A binder at this site on an exonuclease domain-containing protein from Vibrio had a mixed chemical problem to solve. The edge of a strand offered backbone groups for hydrogen bonding, while the helices and loops beside it set hydrophobic side chains among charged and polar ones, which are costly to strip of water.

The target sequence was: MLKSLSNKWFSHPLTRLESVRKSITVEPHWPDSLRQLLAYPLPKLTTPIDTLHYLALDFETTGFNPIDNTILSIGTVPLYGYKIEIESSRHVYLNNQHHINPESAVINHIVPEMLLEGDELDQAMEALFEMMRGKVILVHGAIVEKSFIDHYVKNKYGIKELPVVWIDTLKIEKCLTYIKHGELCRYQLTDVREKHGLPCYPAHNALIDSISCAELFLAQMVNIFGDQRHKVNIDDIFNKKTLPRMDFG

The starting design, a 66-residue minibinder, was: MKRRRQALLRVLYRLPGSRRERALATVVPAPKDDAEALEFAREAVGDGRVLGVEYTVLPPPDGDDD

Co-folded model of the target and the binder:
């Protein structure tokens, strides 16, 4: 019998992420929030999802590519026990009115690249690392948030990938949806929320979108697991029979 | 046995000794009426005082028989 060569690899993303976390040599001069984040073990496959702590996260950015763009604001809201703690949400604006001198406008080609990574970004990221500690990160379209965070930690600390668990409500929705007649499904947060019967919020900013993502996650867990969602382990979310096209971020 | 529909419950509340309004959202069985919705809200906030409650009934899970 072929035990195929593919069966010799790590197949589960949490095992890979835990190996990434353990491989990082933590420097004593790194911020306390980052050091504590990296010291916190990732959840086991058998961890019940209603015992996990989540942080729903959304960035407002100037664009999608972290090399050419900046974070304008960060929205977060914690979730535990299928309860979204709306009063504990945070909305932080990054003021990039960094140190441009009118007399130095001639060197704008250099100054803009240097000033996009100012002290306000460092403070925002350190606060975010503190909020992320011990939590699973919820996002809608994780590639943007993950790429900005990974770009930051690579440039600042030499960390190739921040070892946190991502759950992407867009990827979950793609797993739930079939294109039966060749039509393309709409996966924008507003469209997916409407499909799940959730109300429309009139304002769209990083704060509202983080709350909207958290509510969508709850609706998706109801859609997939119903009243059995209290018996669901983290592995059941990543089970290919339940969510066949789910990828970890 | 058929599964009971679920609802997203939103609760506005206040903790004892605090004038600060707080909010949470959670999933509960779809309330039969406003009285049951309020009961779920009280359970969700524990020692808190419910100031308001609203809910949205969610679609049934995928795989329901047609």
């Amino acid at each position: 019998m072929l035990k195929s060569l593919s069966n010799k690899w790590f197949s589960h993303p949490l095992t890979r992420l835990e190996s990434v976390r353990k491989s990082i040599t933590v420097e004593p001069h790194w911020p306390d929030s980052l050091r504590q984040l990296l010291a916190y073990p990732l959840p086991k496959l058998t961890t019940p999802i209603d015992t996990l702590h989540y942080l729903a996260l959304d960035f407002e950015t100037t664009g999608f590519n972290p090399i050419d763009n900046t974070i304008l604001s960060i929205g977060t809201v914690p979730l535990y026990g299928y309860k979204i703690e709306i009063e504990s949400s945070r909305h932080v604006y990054l003021n990039n009115q960094h140190h441009i001198n009118p007399e130095s406008a001639v060197i704008n080609h250099i100054v803009p690249e240097m000033l996009l990574e100012g002290d306000e970004l460092d403070q925002a990221m350190e606060a975010l690392f503190e909020m992320m500690r011990g939590k699973v990160i919820l996002v809608h379209g994780a590639i943007v948030e993950k790429s900005f965070i990974d770009h930051y930690v690579k440039n600042k600390y030499g960390i190739k990938e921040l070892p946190v668990v991502w759950i992407d409500t867009l990827k979950i929705e793609k797993c739930l949806t079939y294109i039966k007649h060749g039509e393309l499904c709409r996966y924008q947060l507003t469209d997916v929320r409407e499909k799940h019967g959730l109300p429309c919020y009139p304002a769209h900013n990083a704060l509202i979108d983080s709350i909207s993502c958290a509510e969508l996650f709850l609706a998706q867990m109801v859609n997939i697991f119903g009243d059995q969602r209290h018996k669901v382990n983290i592995d059941d979310i990543f089970n290919k029979k339940t969510l066949p096209r789910m990828d970890f971020g | 046995m058929k599964r009971r529909r679920q609802a997203l419950l939103r609760v506005l509340y206040r903790l004892p000794g605090s004038r600060r309004e707080r909010a949470l959202a959670t999933v509960v069985p779809a309330p039969k009426d406003d009285a049951e919705a309020l009961e779920f809200a009280r359970e969700a906030v524990g020692d808190g005082r419910v100031l308001g409650v609203e809910y949205t009934v969610l679609p049934p899970p995928d795989g329901d028989d047609d």

All structures and effects on binding described here were computed, and none was measured at the bench. In the starting model, the binder's second strand paired with the target's edge from Ile84 to Glu87. Its first strand reached the target helix bearing Glu215 and Val222, and its C-terminal loop ended near target Asn223. A script chose each mutation and applied it to the parent, meaning the best design up to that point.

The first candidate carried D62E in the binder's C-terminal loop, where Asp62 had made a hydrogen bond to target Asn223. The variant's predicted engagement with the target remained steady. Glu62 gave up that bond and lay against target Lys180, while binder Pro61 lost its contact with Asn223. The two acids seemed about equally suited to the position, and the parent was kept.

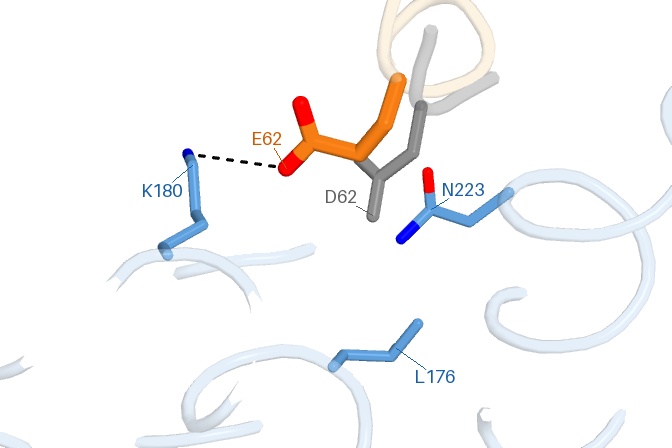
Close-up of D62E with target Leu176, Lys180 and Asn223, showing the old side chain in gray, the new one in orange and the target's residues in blue. Dashes in these pictures mark polar contacts in a single prediction; the description keeps to bonds found in a majority of the models.

A25Y altered the second strand, where Ala25 had rested against target Ile84 and shared a backbone hydrogen bond with it. The mutation was predicted to make the binder bind far worse. Tyr25 kept both interactions and also reached target Ile86, Ile211 and Glu215, but the backbone bond between binder Ala23 and target Glu87 disappeared. The ring probably needed more room than the site had, so that fitting it disturbed the neighboring strand pairing. The mutation was dropped.

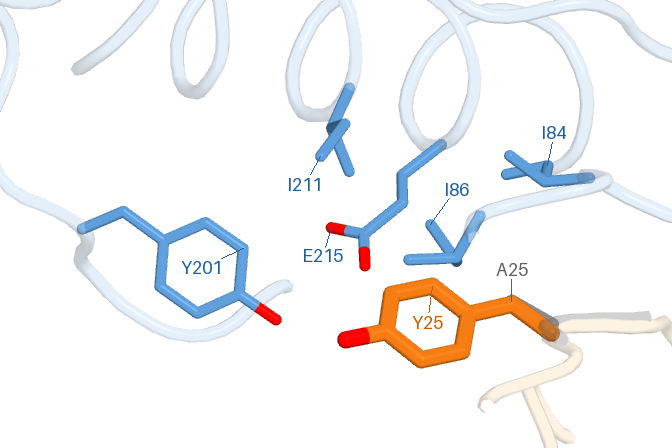
A25Y is shown with target Ile84, Ile86, Tyr201, Ile211 and Glu215.

D62I put a branched hydrocarbon in place of the loop aspartate that hydrogen-bonded to target Asn223. All told, this variant was computed to bind more strongly. Ile62 settled against target Leu176, Asn223 and Ile224 and formed a backbone-to-backbone hydrogen bond with Asn223. The backbone of binder Pro60 also bonded to Asn223, although Pro61 lost its contact there. A nonpolar side chain could plausibly lie on this partly hydrophobic patch without the cost of dehydrating a carboxylate. This candidate became the parent.

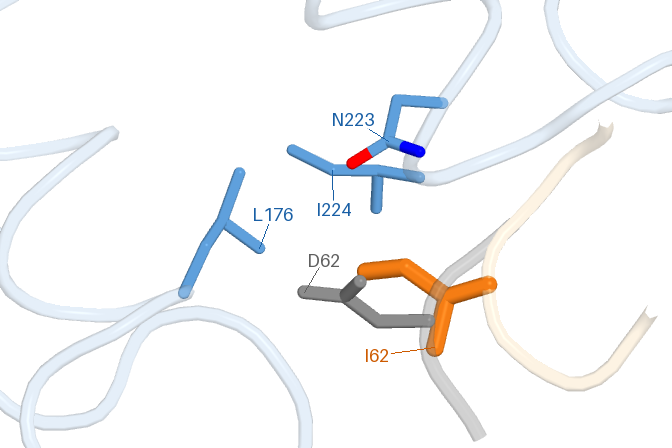
D62I is shown with target Leu176, Asn223 and Ile224.

R10Q removed a charge from the first strand. Arg10 had formed a salt bridge with target Glu215, hydrogen-bonded to Tyr201 and touched Pro199, while sitting near the positive charge of target Arg193. Predicted affinity was retained from the parent. Gln10 hydrogen-bonded to both Tyr201 and Glu215, and relief from the repulsion may have offset the lost salt bridge. Arginine stayed in the design.

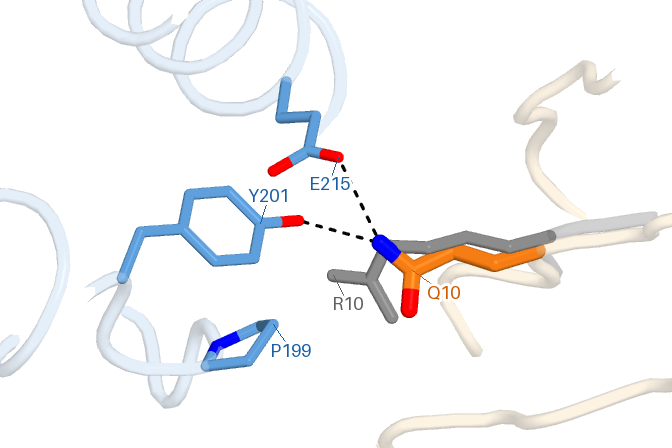
R10Q appears beside target Pro199, Tyr201 and Glu215.

P61A replaced a loop proline that, in the current parent, leaned on target Gly226. Modelled binding held. Ala61 only grazed target Val222, Asn223 and Gly226, which suggested that neither the contact nor the rigidity of the proline ring mattered much. The parent was unchanged.

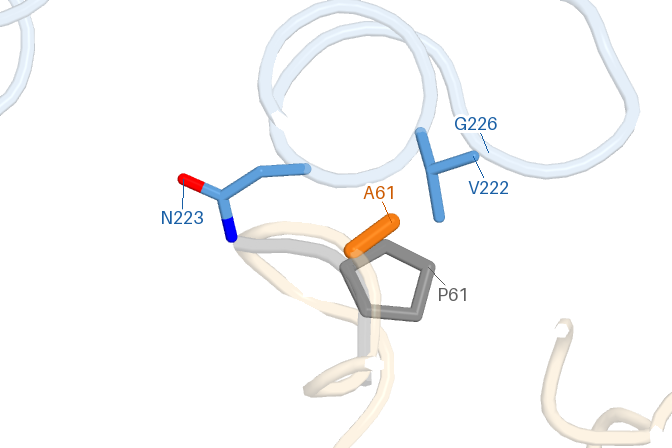
P61A appears beside target Val222, Asn223 and Gly226.

V27Y enlarged a second-strand residue that had sat against Leu218 and Val222 on the target helix. With this mutation, the complex was predicted to weaken greatly. Tyr27 still met both residues, added target Ala219 and hydrogen-bonded to the backbone of Glu215. Binder Leu58, however, lost its hold on Ala219 and Val222, and binder Arg10 came away from target Pro199. New contacts from binder Leu8, Pro59 and Ile62 did not compensate. The tyrosine appeared to crowd Leu58 off a surface that the leucine had already covered well, and it was not kept.

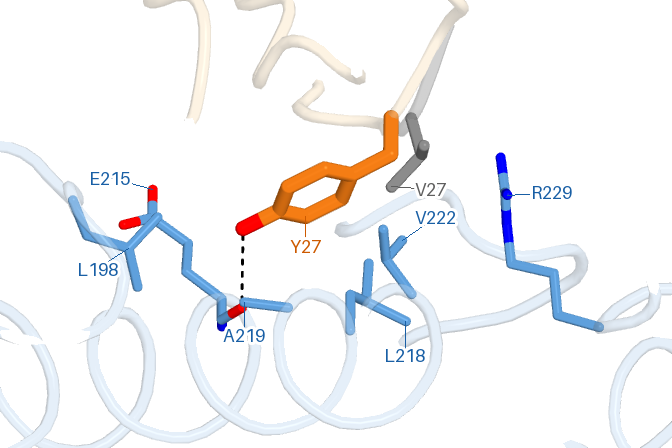
V27Y is drawn with target Leu198, Glu215, Leu218, Ala219, Val222 and Arg229.

E36Q neutralized a glutamate in the binder's first helix that had no lasting contact with the target. The variant's engagement was expected to stay level. Gln36 found no partner either, and although binder Arg10 no longer sat close to target Arg193, no clear benefit followed. The position probably lay too far from the interface to matter, and the parent stood.

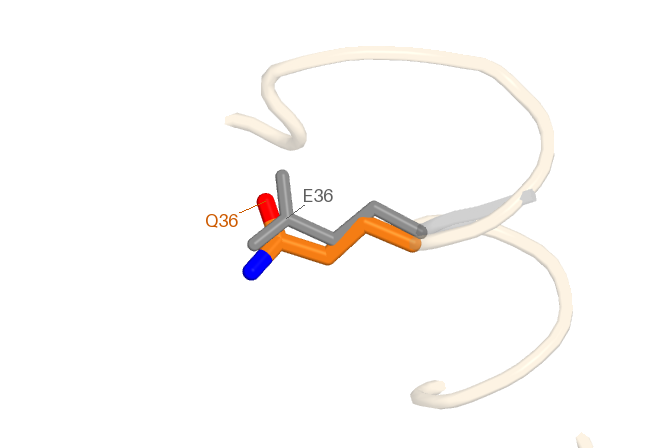
Close-up of E36Q, with no target residue near enough to draw.

Y13E introduced an acid on the first strand, where Tyr13 had hydrogen-bonded to target Glu87. In the prediction, the mutation made the binder bind worse. Glu13 held no steady contact with the target. A tyrosine hydroxyl can donate a hydrogen bond to a carboxylate, whereas an ionized glutamate cannot and would be repelled, which likely accounted for the loss. Tyr13 was retained.

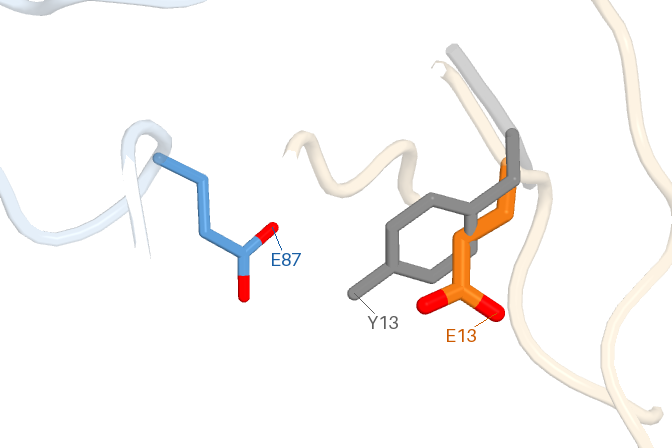
Y13E is shown with target Glu87.

V57N made a third-strand position polar, replacing a valine that had no persistent target contact. On balance, the variant was computed to bind no differently. Asn57 just brushed target Gly197, apparently too lightly to count, and the mutation was not carried forward.

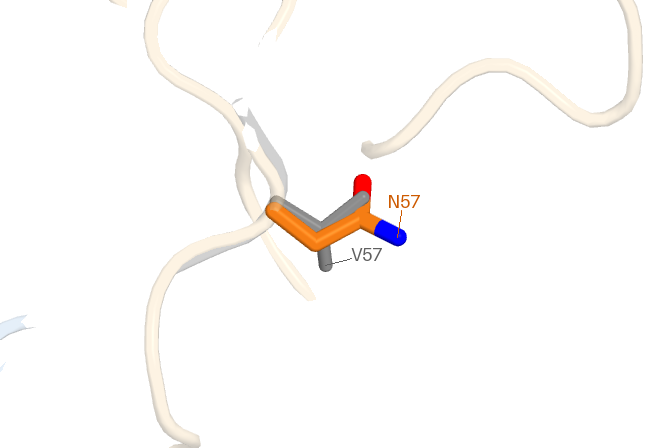
Close-up of V57N, with no target residue within drawing distance.

K2Q took a positive charge off the binder's N-terminal loop, where Lys2 had no regular partner on the target. Computed affinity stayed about that of the parent. Gln2 was equally unengaged, as would fit a position outside the interface, so the parent remained in place.

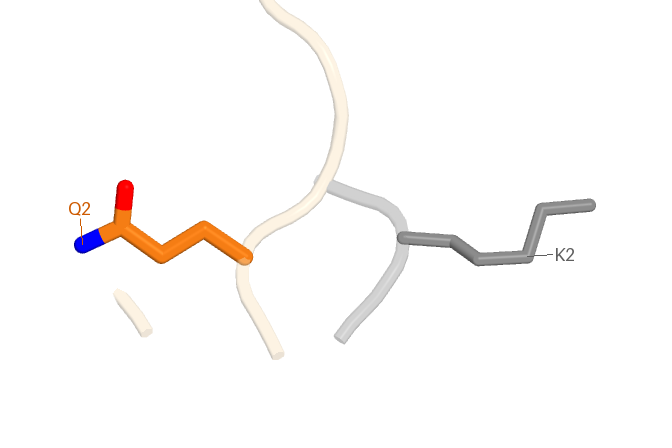
K2Q is shown with the old binder laid onto the new pose and no target residue close enough to draw.

A44V added bulk in the first helix, at an alanine whose backbone had hydrogen-bonded to target Lys83. Predicted binding improved. Val44 lost that bond and only skimmed Lys83, while elsewhere binder Leu12 came to rest on target Ile110. A small shift in the binder's seating may have allowed this hydrophobic contact, but the contacts at position 44 did not themselves explain the gain. The candidate, carrying D62I and A44V, became the parent.

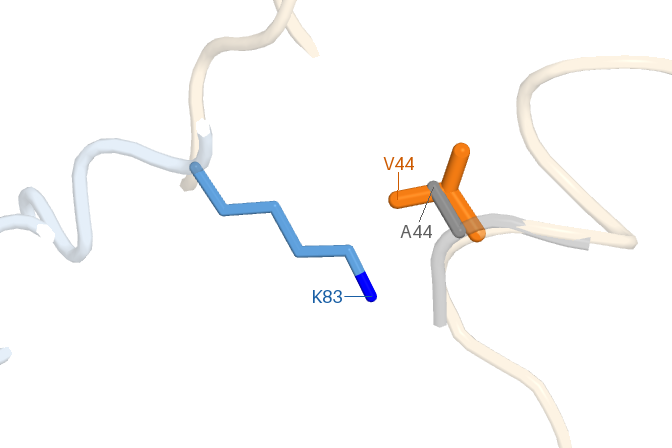
A44V is shown with target Lys83.

I62D restored the original aspartate to the C-terminal loop. In this parent, Ile62 had lain against target Asn223 and shared a backbone hydrogen bond with it. Owing to the mutation, the modelled complex weakened. Asp62 kept those interactions and added a further hydrogen bond to Asn223 and a salt bridge with target Lys180. Binder Pro61 regained contact with Asn223, but Pro60 lost its backbone bond to that residue. As the earlier candidates at this position had suggested, an acid's polar contacts probably did not repay its dehydration and the altered seating of the loop. Ile62 stayed.

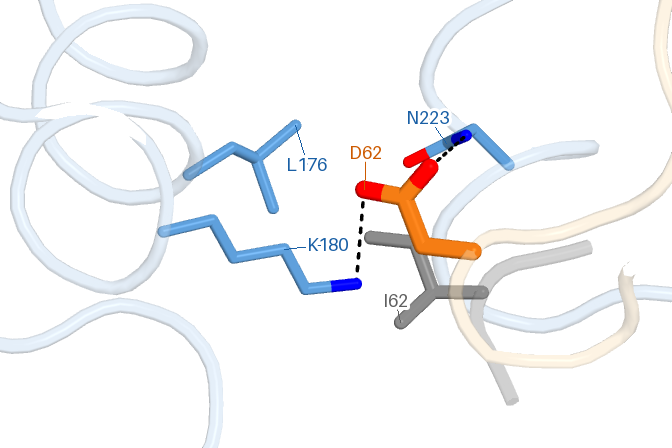
I62D is drawn with target Leu176, Lys180 and Asn223.

P61V placed a branched side chain where the loop proline touched target Gly226. The variant's predicted engagement was essentially unchanged. Val61 made only glancing contact along target Val222 to Gly226, while binder Leu12 parted from target Ile110 and binder Thr56 from target Pro199. Together with P61A, this pointed to a tolerant position, and it cautioned against crediting the A44V gain to the Leu12 contact alone. The parent was kept.

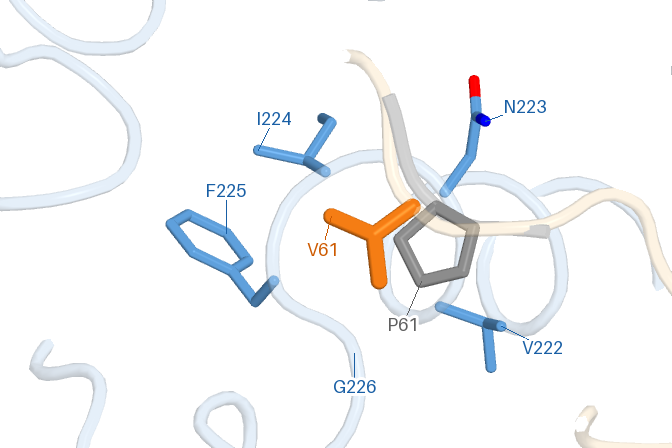
P61V appears beside target Val222, Asn223, Ile224, Phe225 and Gly226.

A23I enlarged a second-strand alanine that had paired through its backbone with target Ile86 and Glu87 and had touched Ile86 and Ile110. The mutation was predicted to make the binder bind less well. Ile23 kept its interactions with Ile86 but lost those with Glu87 and Ile110, and binder Leu12 also left Ile110. As at position 25, extra bulk seemed to pry open part of the strand pairing. The mutation was discarded.

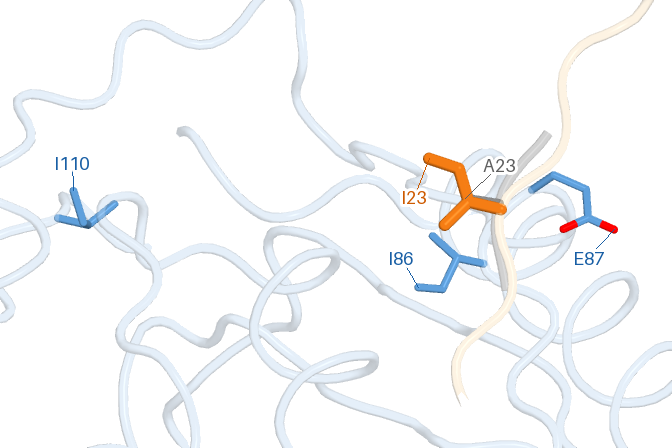
A23I is shown with target Ile86, Glu87 and Ile110.

T56F put an aromatic ring on the third strand, where Thr56 had rested on target Pro199. Overall, the variant was computed to bind more strongly. Phe56 met the same proline, and a salt bridge between binder Arg3 and target Asp227 was lost. Aromatic rings often stack favorably on proline, so a better contact with the same partner was the likely source of the gain. The mutation was kept.

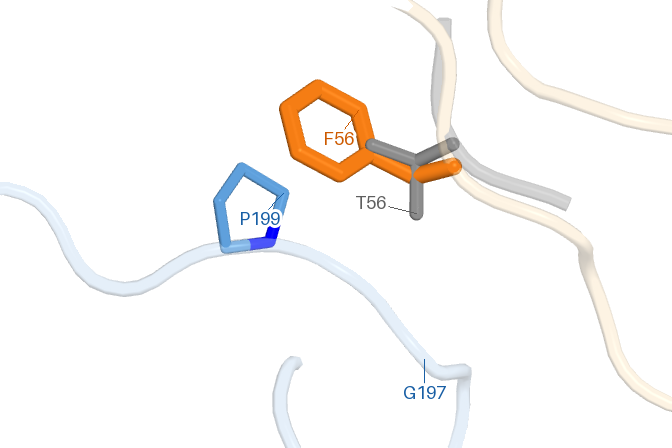
T56F is shown with target Gly197 and Pro199.

The best design overall combined A44V, T56F and D62I. It was predicted to bind far better than the starting design, and its interface was modelled with confidence.

Its sequence was: MKRRRQALLRVLYRLPGSRRERALATVVPAPKDDAEALEFAREVVGDGRVLGVEYFVLPPPIGDDD

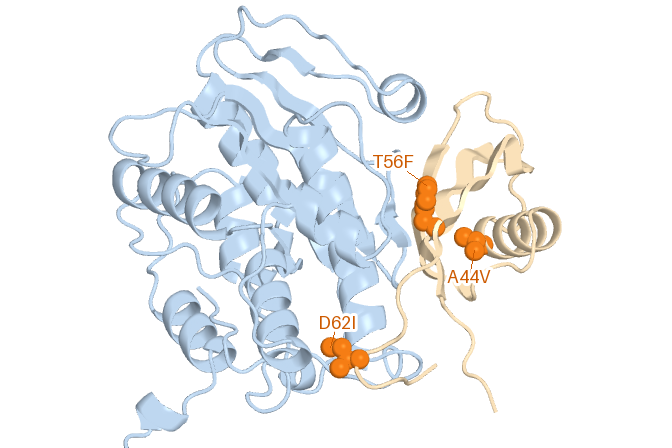
The whole final complex, with the target in pale blue, the binder in pale orange and the side chains that differ from the start as orange spheres.

Taken together, the predictions favored a binder whose second strand paired closely with target Ile84 to Glu87, with small side chains at binder positions 23 and 25. They favored a compact hydrophobic residue at 27, leaving room for binder Leu58 on the target helix, and a hydrogen-bond donor such as tyrosine at 13, facing target Glu87. At binder position 10, either arginine or glutamine served target Tyr201 and Glu215.

Around that core, the computed gains came from nonpolar residues: phenylalanine at 56 against target Pro199, isoleucine at 62 beside target Asn223 and, for less clear reasons, valine at 44. Binder positions 2, 36, 57 and 61 were indifferent to the mutations tried. The predictions disfavored acids at 13 and 62 and added bulk at 23, 25 and 27, even where the new side chain gathered more contacts of its own.